# Minibinder design against a bacterial metallo-beta-lactamase domain-containing protein

The target is a bacterial metallo-beta-lactamase domain-containing protein.

Target sequence: MGDGFFPFHFDDLRAMIKYLDRINRGPLDLDGVLVDTIPLQHPQGGFGFRFREGEKTFIFLTDNELRDDAWTGRSPQDYAEFCRDADILVHDAQYTPEEIADRRGWGHSDYLSVVRLALEANVKRLILFHHDPSRKDVQVMAMKVLCDDFVRKEGATLVVEAAMENSEFDL

Starting binder: MTEEEKKEIAIELIEWVFEFAKERVKNSDPELLKEAEAYEKEFKEVVAKGGNFKEVASFVRKALRLMRRSL

Backbone model:
């Protein structure tokens, strides 16, 4: 709790695993909120979630490696389609672009690949979610500056937010 | 899917969303944290009493509204 990590991980979603085949056949309607899932590219498995309430769409892809090779039978384009026009995307961005070269197959993404996904999907707000407790606040701010600069150079309106180690930045 | 199966899923999703919202605001918005904790307590009481699918699933919307406000 005090290390700044989001406390939930794949093993906590036991009912989702149990009923996966039926969830995958179409959106689950939970009192007017539609819930869809997509398998995550992660060695231990996992699910991304899309919540639709009226015209608002919120997406969580919290342990997901964005690659062209078909690890799960999914491509970055498949995730872009899942995220199309979302109001908010929360996505794993554990690595820098430099770090990802040594981390392929570990089930996480570099923050620039995530920004590219959000741009391709026409997402309104991207929240970079990370699980690395060693990343310092100054490193998180540097990541945000680089992401904002990339968005600006692309001429886009995507809003990028990044989690800080102590969680206060995410607000 | 049966309503009982949907209820099992709803419980996990609601817990997940409340935890996300609480983590985002725990150090910055004590009023929203207190509100999230109050709704979560109400939700857990409904579950503990064996609430039906409709009673449990009504908390999905509450949890998502709190999550949006936490963003």
């Amino acid at each position: 709790m005090g290390d700044g990590f989001f406390p939930f991980h794949f093993d906590d979603l036991r009912a989702m695993i149990k009923y996966l085949d039926r969830i995958n056949r179409g959106p689950l309607d939970l009192d007017g909120v539609l819930v869809d899932t997509i398998p995550l590219q992660h060695p231990q498995g996992g699910f991304g979630f899309r919540f639709r309430e009226g015209e608002k769409t919120f997406i969580f892809l919290t342990d997901n490696e964005l690659r062209d090779d078909a690890w799960t039978g999914r491509s970055p384009q498949d995730y872009a389609e899942f995220c199309r026009d979302a109001d908010i995307l929360v996505h794993d961005a554990q690595y820098t672009p430099e770090e990802i070269a040594d981390r392929r197959g570990w089930g996480h993404s570099d923050y620039l690949s995530v920004v590219r996904l959000a741009l391709e999907a026409n997402v309104k707000r991207l929240i970079l979610f990370h699980h690395d407790p060693s990343r310092k606040d100054v490193q998180v701010m540097a990541m945000k500056v680089l992401c904002d600069d990339f968005v600006r150079k692309e001429g886009a309106t995507l809003v990028v937010e990044a989690a800080m180690e102590n969680s206060e930045f995410d607000l | 899917m049966t309503e009982e199966e949907k209820k099992e899923i709803a419980i996990e999703l609601i817990e997940w969303v409340f935890e996300f919202a609480k983590e985002r605001v725990k150090n910055s918005d004590p009023e929203l944290l207190k509100e999230a904790e109050a709704y979560e307590k109400e939700f857990k009481e409904v579950v503990a009493k064996g609430g039906n699918f409709k009673e449990v699933a009504s908390f999905v919307r509450k949890a998502l509204r709190l999550m949006r406000r936490s963003l």

Nothing here has been measured in the laboratory: all structures and changes in binding are computed predictions.

## 1. Positions 20 and 25

The first mutant changes the binder's F to M at position 20 and V to I at position 25, both in helix 1. Predicted binding is about the same. F20 lies among target F6, F60, V90 and F129, while methionine keeps only F6 and F60, apparently enough here. Position 25 has no lasting contact in either form. The starting binder remains the working design.

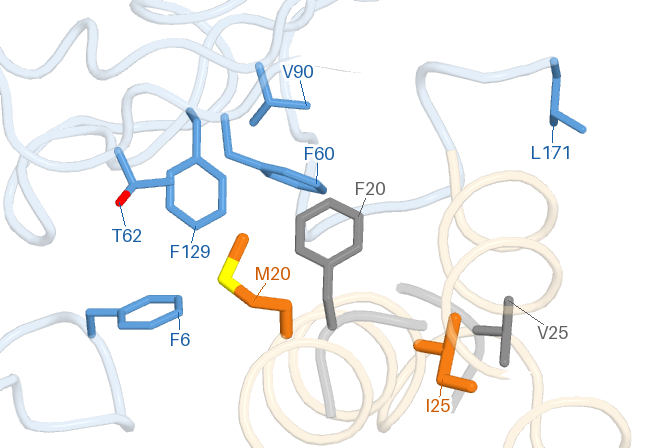
F to M at position 20 and V to I at position 25 near target F6, F60, V90 and F129, with old side chains gray, new ones orange and target residues blue. Each close-up shows one of several predicted models, with close polar atoms joined by dashes; a bond that most other predictions lack is treated as absent in the text.

## 2. Positions 8, 17 and 61

With E to L at position 8, V to Y at 17 and R to M at 61, computed binding goes down sharply. The mutant cannot be placed reliably, so its contacts are unknown. Binder E8 originally hydrogen-bonds to target Y19, and R61 to the backbone of target D31. Neither replacement can make those bonds, and tyrosine may crowd target F51, but the causes cannot be separated. The mutations are dropped.

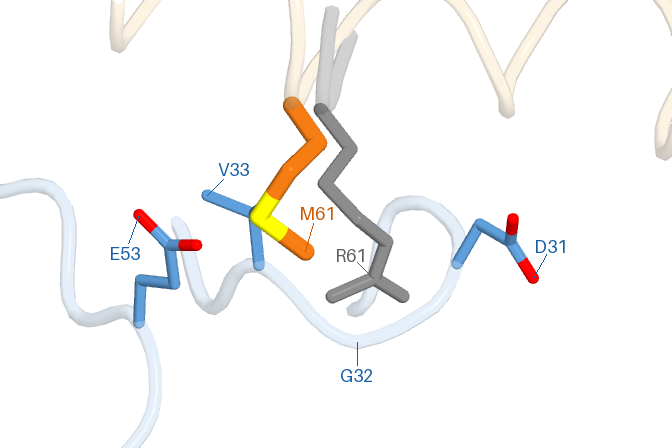
R to M at position 61, with target D31, V33 and E53.

## 3. Positions 20 and 53

Pairing F to M at position 20 with F to L at 53 leaves predicted binding essentially unchanged. Methionine again retains target F6 and F60. In helix 3, the smaller leucine loses the contact F53 has with target L30, which suggests that this contact is dispensable. Neither mutation is kept.

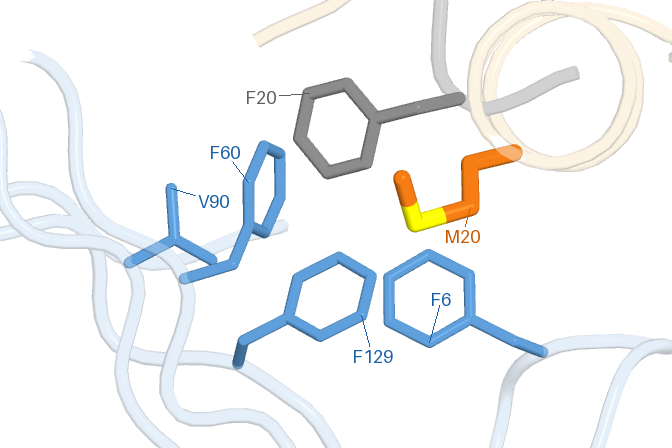
F to M at position 20, with target F6, F60, V90 and F129.

## 4. Position 27

Computed binding holds steady for N to A at position 27. This binder loop residue only grazes target N166, and alanine has no regular partner, so there seems to be little to lose. The working design keeps asparagine.

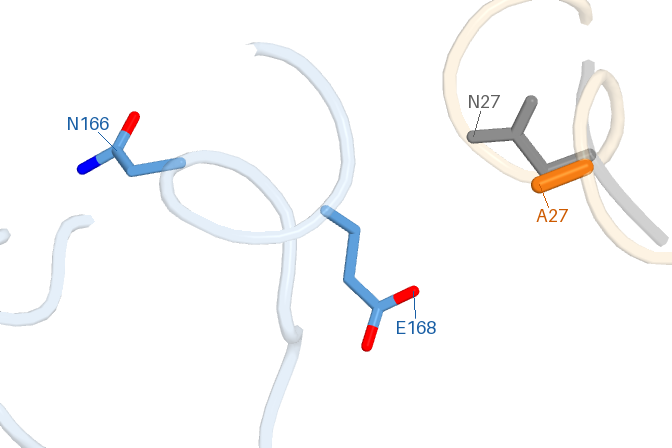
N to A at position 27, with target N166 and E168.

## 5. Position 12

The mutation E to R at position 12 makes no real difference to predicted binding. Binder E12 hydrogen-bonds to the backbone of target R14, A15 and M16, a natural place for a carboxylate near the start of a helix. Arginine gives up those bonds and merely brushes the area. The contacts do not explain why this is tolerated, and E12 stays.

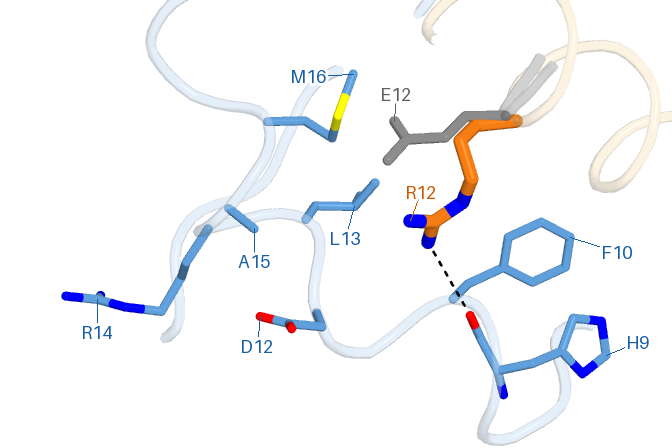
E to R at position 12, with target D12, L13, R14, A15 and M16.

## 6. Positions 5, 9 and 20

This mutant combines E to Q at position 5, I to Y at 9 and F to Y at 20, and its predicted binding is weaker. Neutral glutamine loses the salt bridge to target R22. Tyrosine at 9 touches target L20 and L28 but leaves A15, M16, Y19 and I23. Tyrosine at 20 brings a hydroxyl into a hydrophobic patch and loses target F6 and V90. Any of these could contribute, and none is kept.

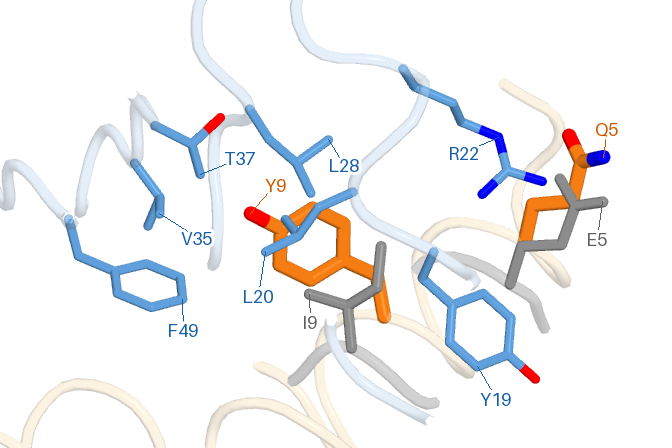
I to Y at position 9 and E to Q at position 5, with target Y19, L20, R22 and L28.

## 7. Position 23

Changing E to L at position 23 leaves computed binding about level. The glutamate, in binder helix 1, just skims target F5, and leucine finds no consistent contact. A hydrophobic side chain probably gains little unless it is buried. The working design is unchanged.

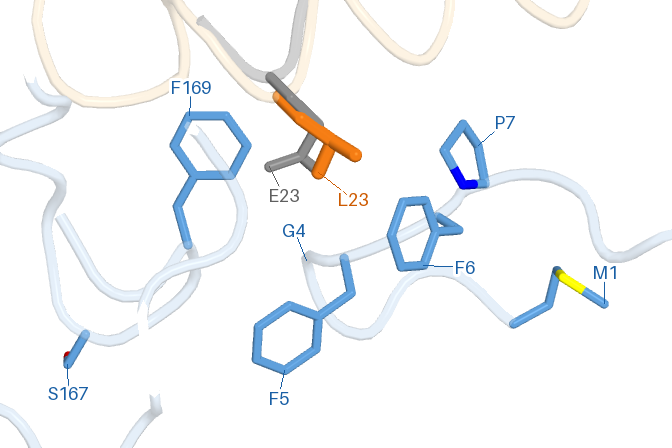
E to L at position 23, with target F5, F6 and P7.

## 8. Position 13

With L to I at position 13, predicted binding is stronger. Leucine reaches from helix 1 to target M16, V35, F49 and F51. Isoleucine instead sits against target L30 and F51, and binder V17 now settles against F51 too. The two side chains are equal in size, so the likely benefit is shape: branching nearer the backbone may suit this hydrophobic surface. The mutant becomes the working design.

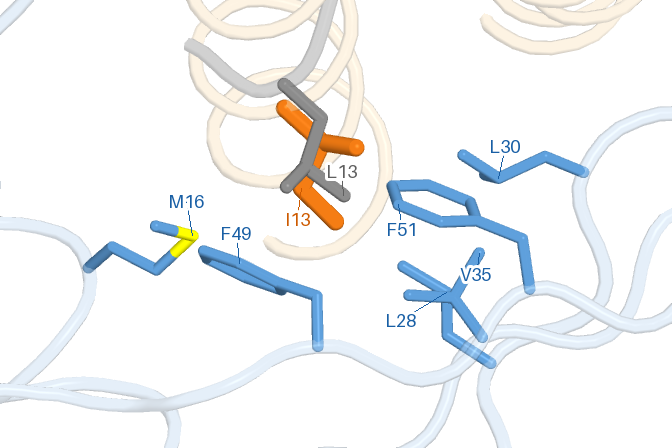
L to I at position 13, with target M16, L30, V35, F49 and F51.

## 9. Positions 9 and 61

Computed binding goes up when I to V at position 9 is combined with R to K at 61. Valine keeps target M16 and L28, trading Y19 for A15 and I23. Lysine preserves the hydrogen bond to the backbone of target D31 and adds V33, though it loses arginine's salt bridge to D31. Binder E12 also regains a bond to the backbone of target R14. The smaller side chains may let the helices seat better, but neither is tested alone. Both enter the working design.

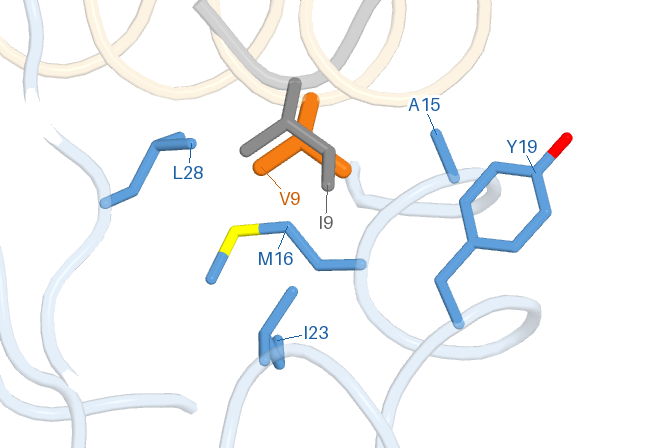
I to V at position 9, with target A15, M16, Y19, I23 and L28.

## 10. Position 60

For V to A at position 60, predicted binding is much as before. Alanine still reaches target L30 and V33 from helix 3, so a methyl group appears sufficient here. The working design retains valine.

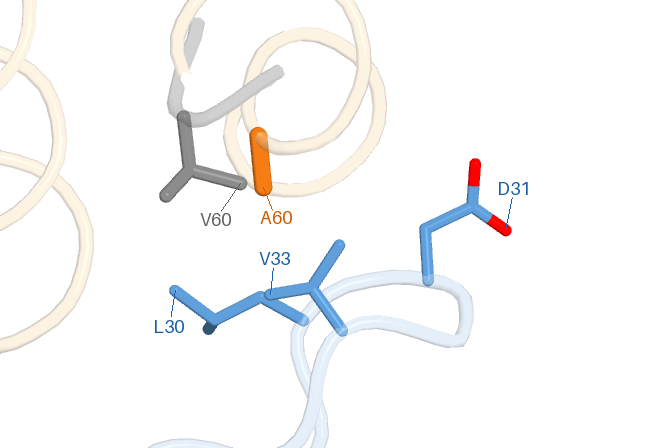
V to A at position 60, with target L30, D31 and V33.

## 11. Positions 10, 17 and 70

The mutations A to G at position 10, V to M at 17 and S to H at 70 together give stronger predicted binding. Glycine loosens the contact with target L30, methionine keeps target F51, and position 70, in the binder's tail, stays without a regular partner. Elsewhere, binder V9 gains target Y19, I13 gains F49 and F20 gains T62. Helix 1 may be settling more snugly, though no single mutation can be credited. All three join the working design.

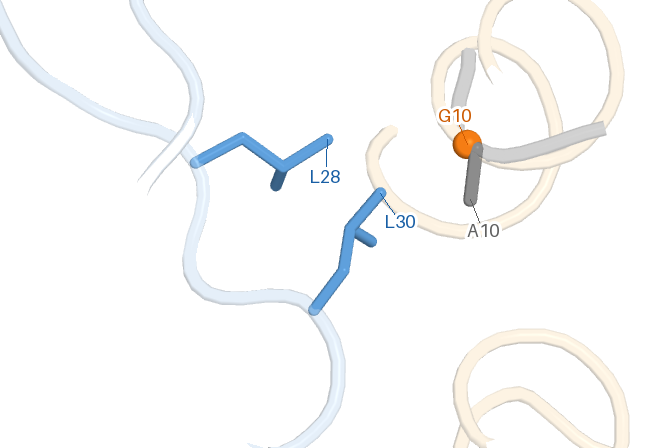
A to G at position 10, with target L28 and L30.

## 12. Position 68

Computed binding shows no clear change with R to V at position 68. Both side chains rest against target F58, which suggests that this helix 3 position offers nonpolar contact and does not need its charge. Arginine is retained.

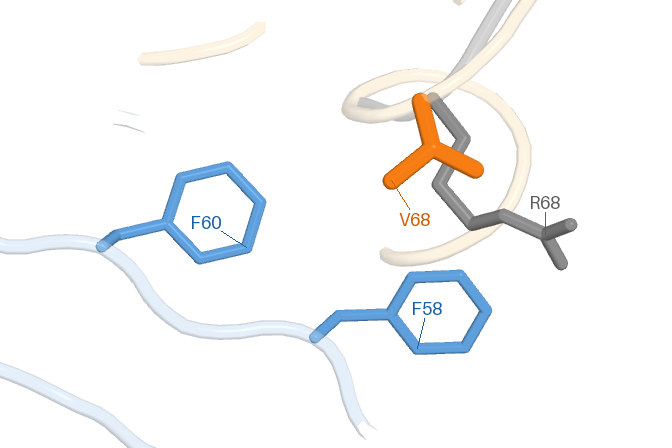
R to V at position 68, with target F58 and F60.

## 13. Positions 9, 12 and 16

A mutant with V to W at position 9, E to L at 12 and W to M at 16 has far weaker predicted binding. The binder shifts on the target. Tryptophan at 9 leaves target A15, Y19 and I23 for L20, T37 and F47. Leucine cannot make E12's backbone bonds, and methionine loses target F6, F8 and F60. Since losing E12's bonds is tolerated in mutant 5, the size changes at 9 and 16 are the likelier causes. The mutant is set aside.

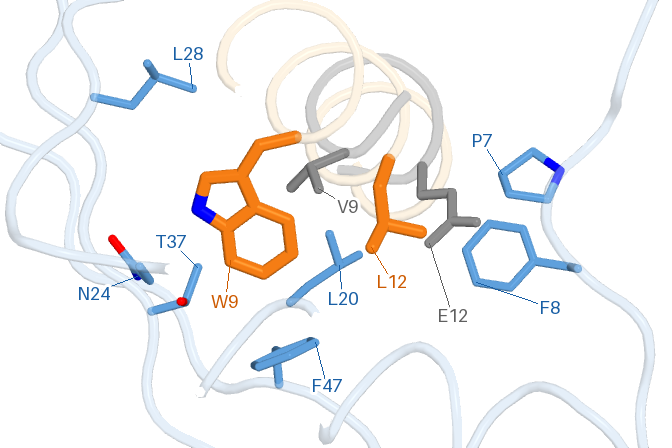
V to W at position 9 and E to L at position 12, with target F8, L20, L28, T37 and F47.

## 14. Positions 12, 19 and 68

Computed binding goes down with E to Q at position 12, E to Q at 19 and R to W at 68. Binder Q12 loses the bonds to the target backbone, and Q19 loses target F6 and F8. Tryptophan spreads over target K56, F58 and I88 without rescuing the mutant. Other replacements at 12 and 68 are harmless alone, so the cost may come from position 19, the bulky tryptophan or the combination. The working design stands.

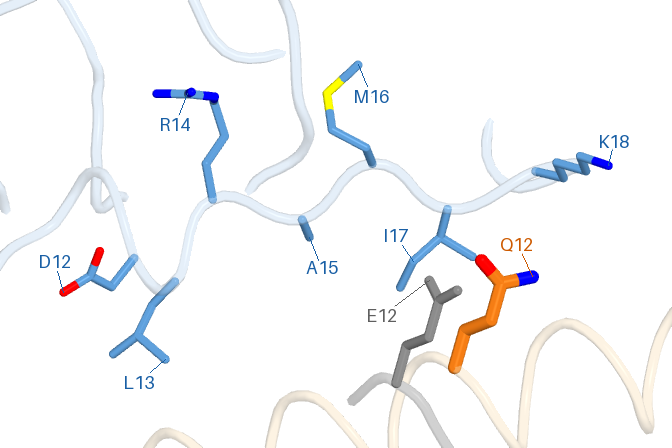
E to Q at position 12, with target L13, R14, A15 and M16.

## 15. Position 16

Predicted binding is much weaker after W to F at position 16. Phenylalanine keeps tryptophan's partners, target F6, F8, F49 and F60, and adds F5, so the local contacts do not explain the drop. Farther along helix 1, binder M1 loses target Y19, V9 loses A15 and E12 loses L13. The larger ring may fill this aromatic pocket in a way that positions the whole helix. W16 stays.

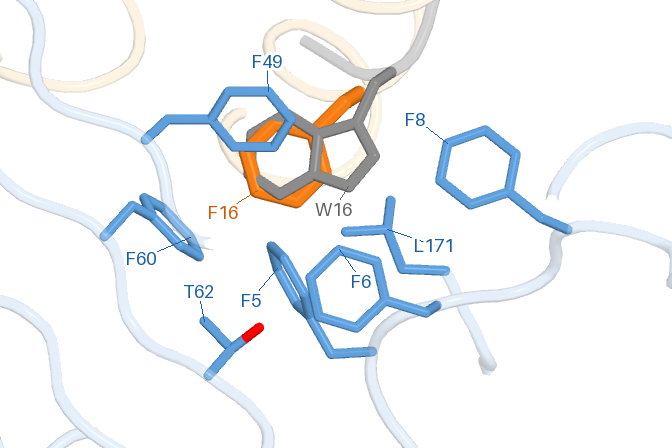
W to F at position 16, with target F5, F6, F8, F49 and F60.

## 16. Positions 20, 23 and 65

Combining F to L at position 20, E to K at 23 and R to L at 65 sends computed binding steeply down. The binder moves, and L20 keeps only target F60, losing F6, T62 and F129. Lysine loses the contacts E23 now has with target F6 and P7, while L65 cannot form the salt bridge to target E53. Both helices thus give up contacts, and the losses may compound. None of these mutations is carried forward.

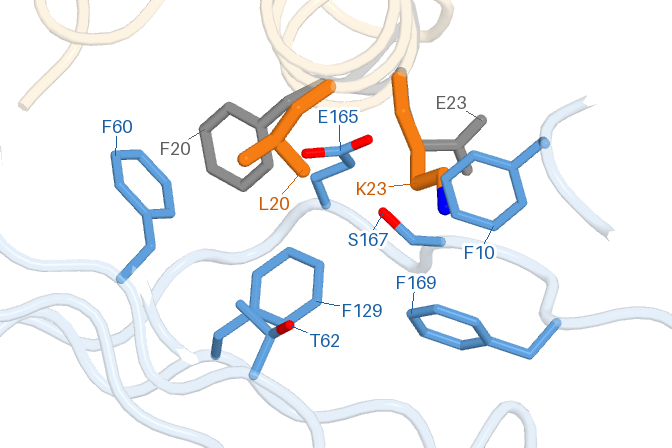
F to L at position 20 and E to K at position 23, with target F60, T62 and F129.

## 17. Positions 17, 23 and 64

With M to Y at position 17, E to I at 23 and L to R at 64, predicted binding is far weaker. Tyrosine contacts target F51 and F60, and isoleucine preserves F6 and P7. Arginine leaves target F51 and F58 to pair with E53, which loses its salt bridge to binder R65. Trading hydrophobic packing for a charge is a plausible cause. So is crowding by tyrosine at 17, which mutant 2 shares. The working design is kept.

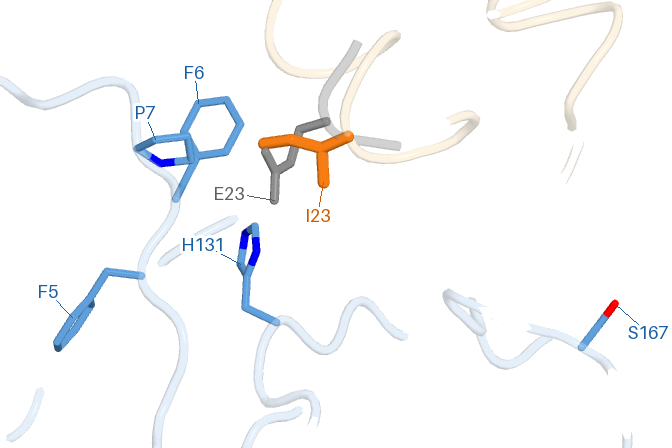
E to I at position 23, with target F5, F6 and P7.

## What the predictions favor for this target

The best design is mutant 11, with far stronger predicted binding than the start. It carries I to V at position 9, A to G at 10, L to I at 13, V to M at 17, R to K at 61 and S to H at 70.

Final binder: MTEEEKKEVGIEIIEWMFEFAKERVKNSDPELLKEAEAYEKEFKEVVAKGGNFKEVASFVKKALRLMRRHL

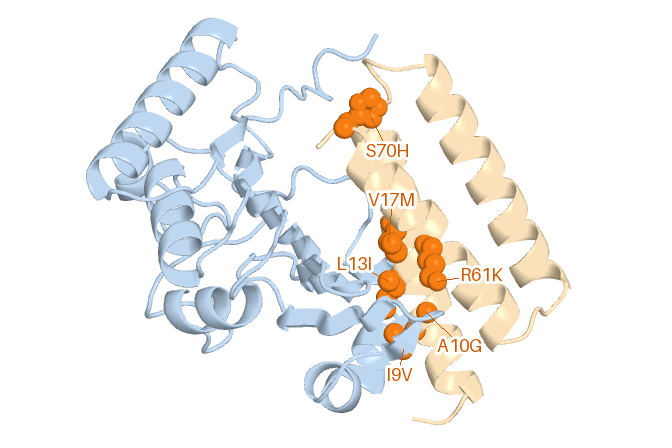
The final complex, with the target pale blue, the binder pale orange and side chains that differ from the start as orange spheres.

The predictions favor a closely fitted hydrophobic face on binder helix 1. The clearest preferences are tryptophan at 16, among target F6, F8, F49 and F60, and isoleucine at 13, finally lying against target M16, V35 and F49. Position 20 suits phenylalanine and, earlier in the series, tolerates methionine. Valine at 9, glycine at 10 and methionine at 17 are supported only in combination with other mutations.

On helix 3, the favored design places L64 against target F51 and F58, with K61 bonding to the backbone of target D31. Binder R65 and E5 form salt bridges with target E53 and R22, and E8 hydrogen-bonds to target Y19, though none of these is tested alone. Binder positions 12, 23, 27, 60 and 68 each tolerate a lone substitution.

The firmest thing to avoid is shrinking binder W16. Large aromatics at 9 or 17, leucine or tyrosine at 20, and arginine at 64 also call for caution, since they appear only in combined mutants with weaker predicted binding.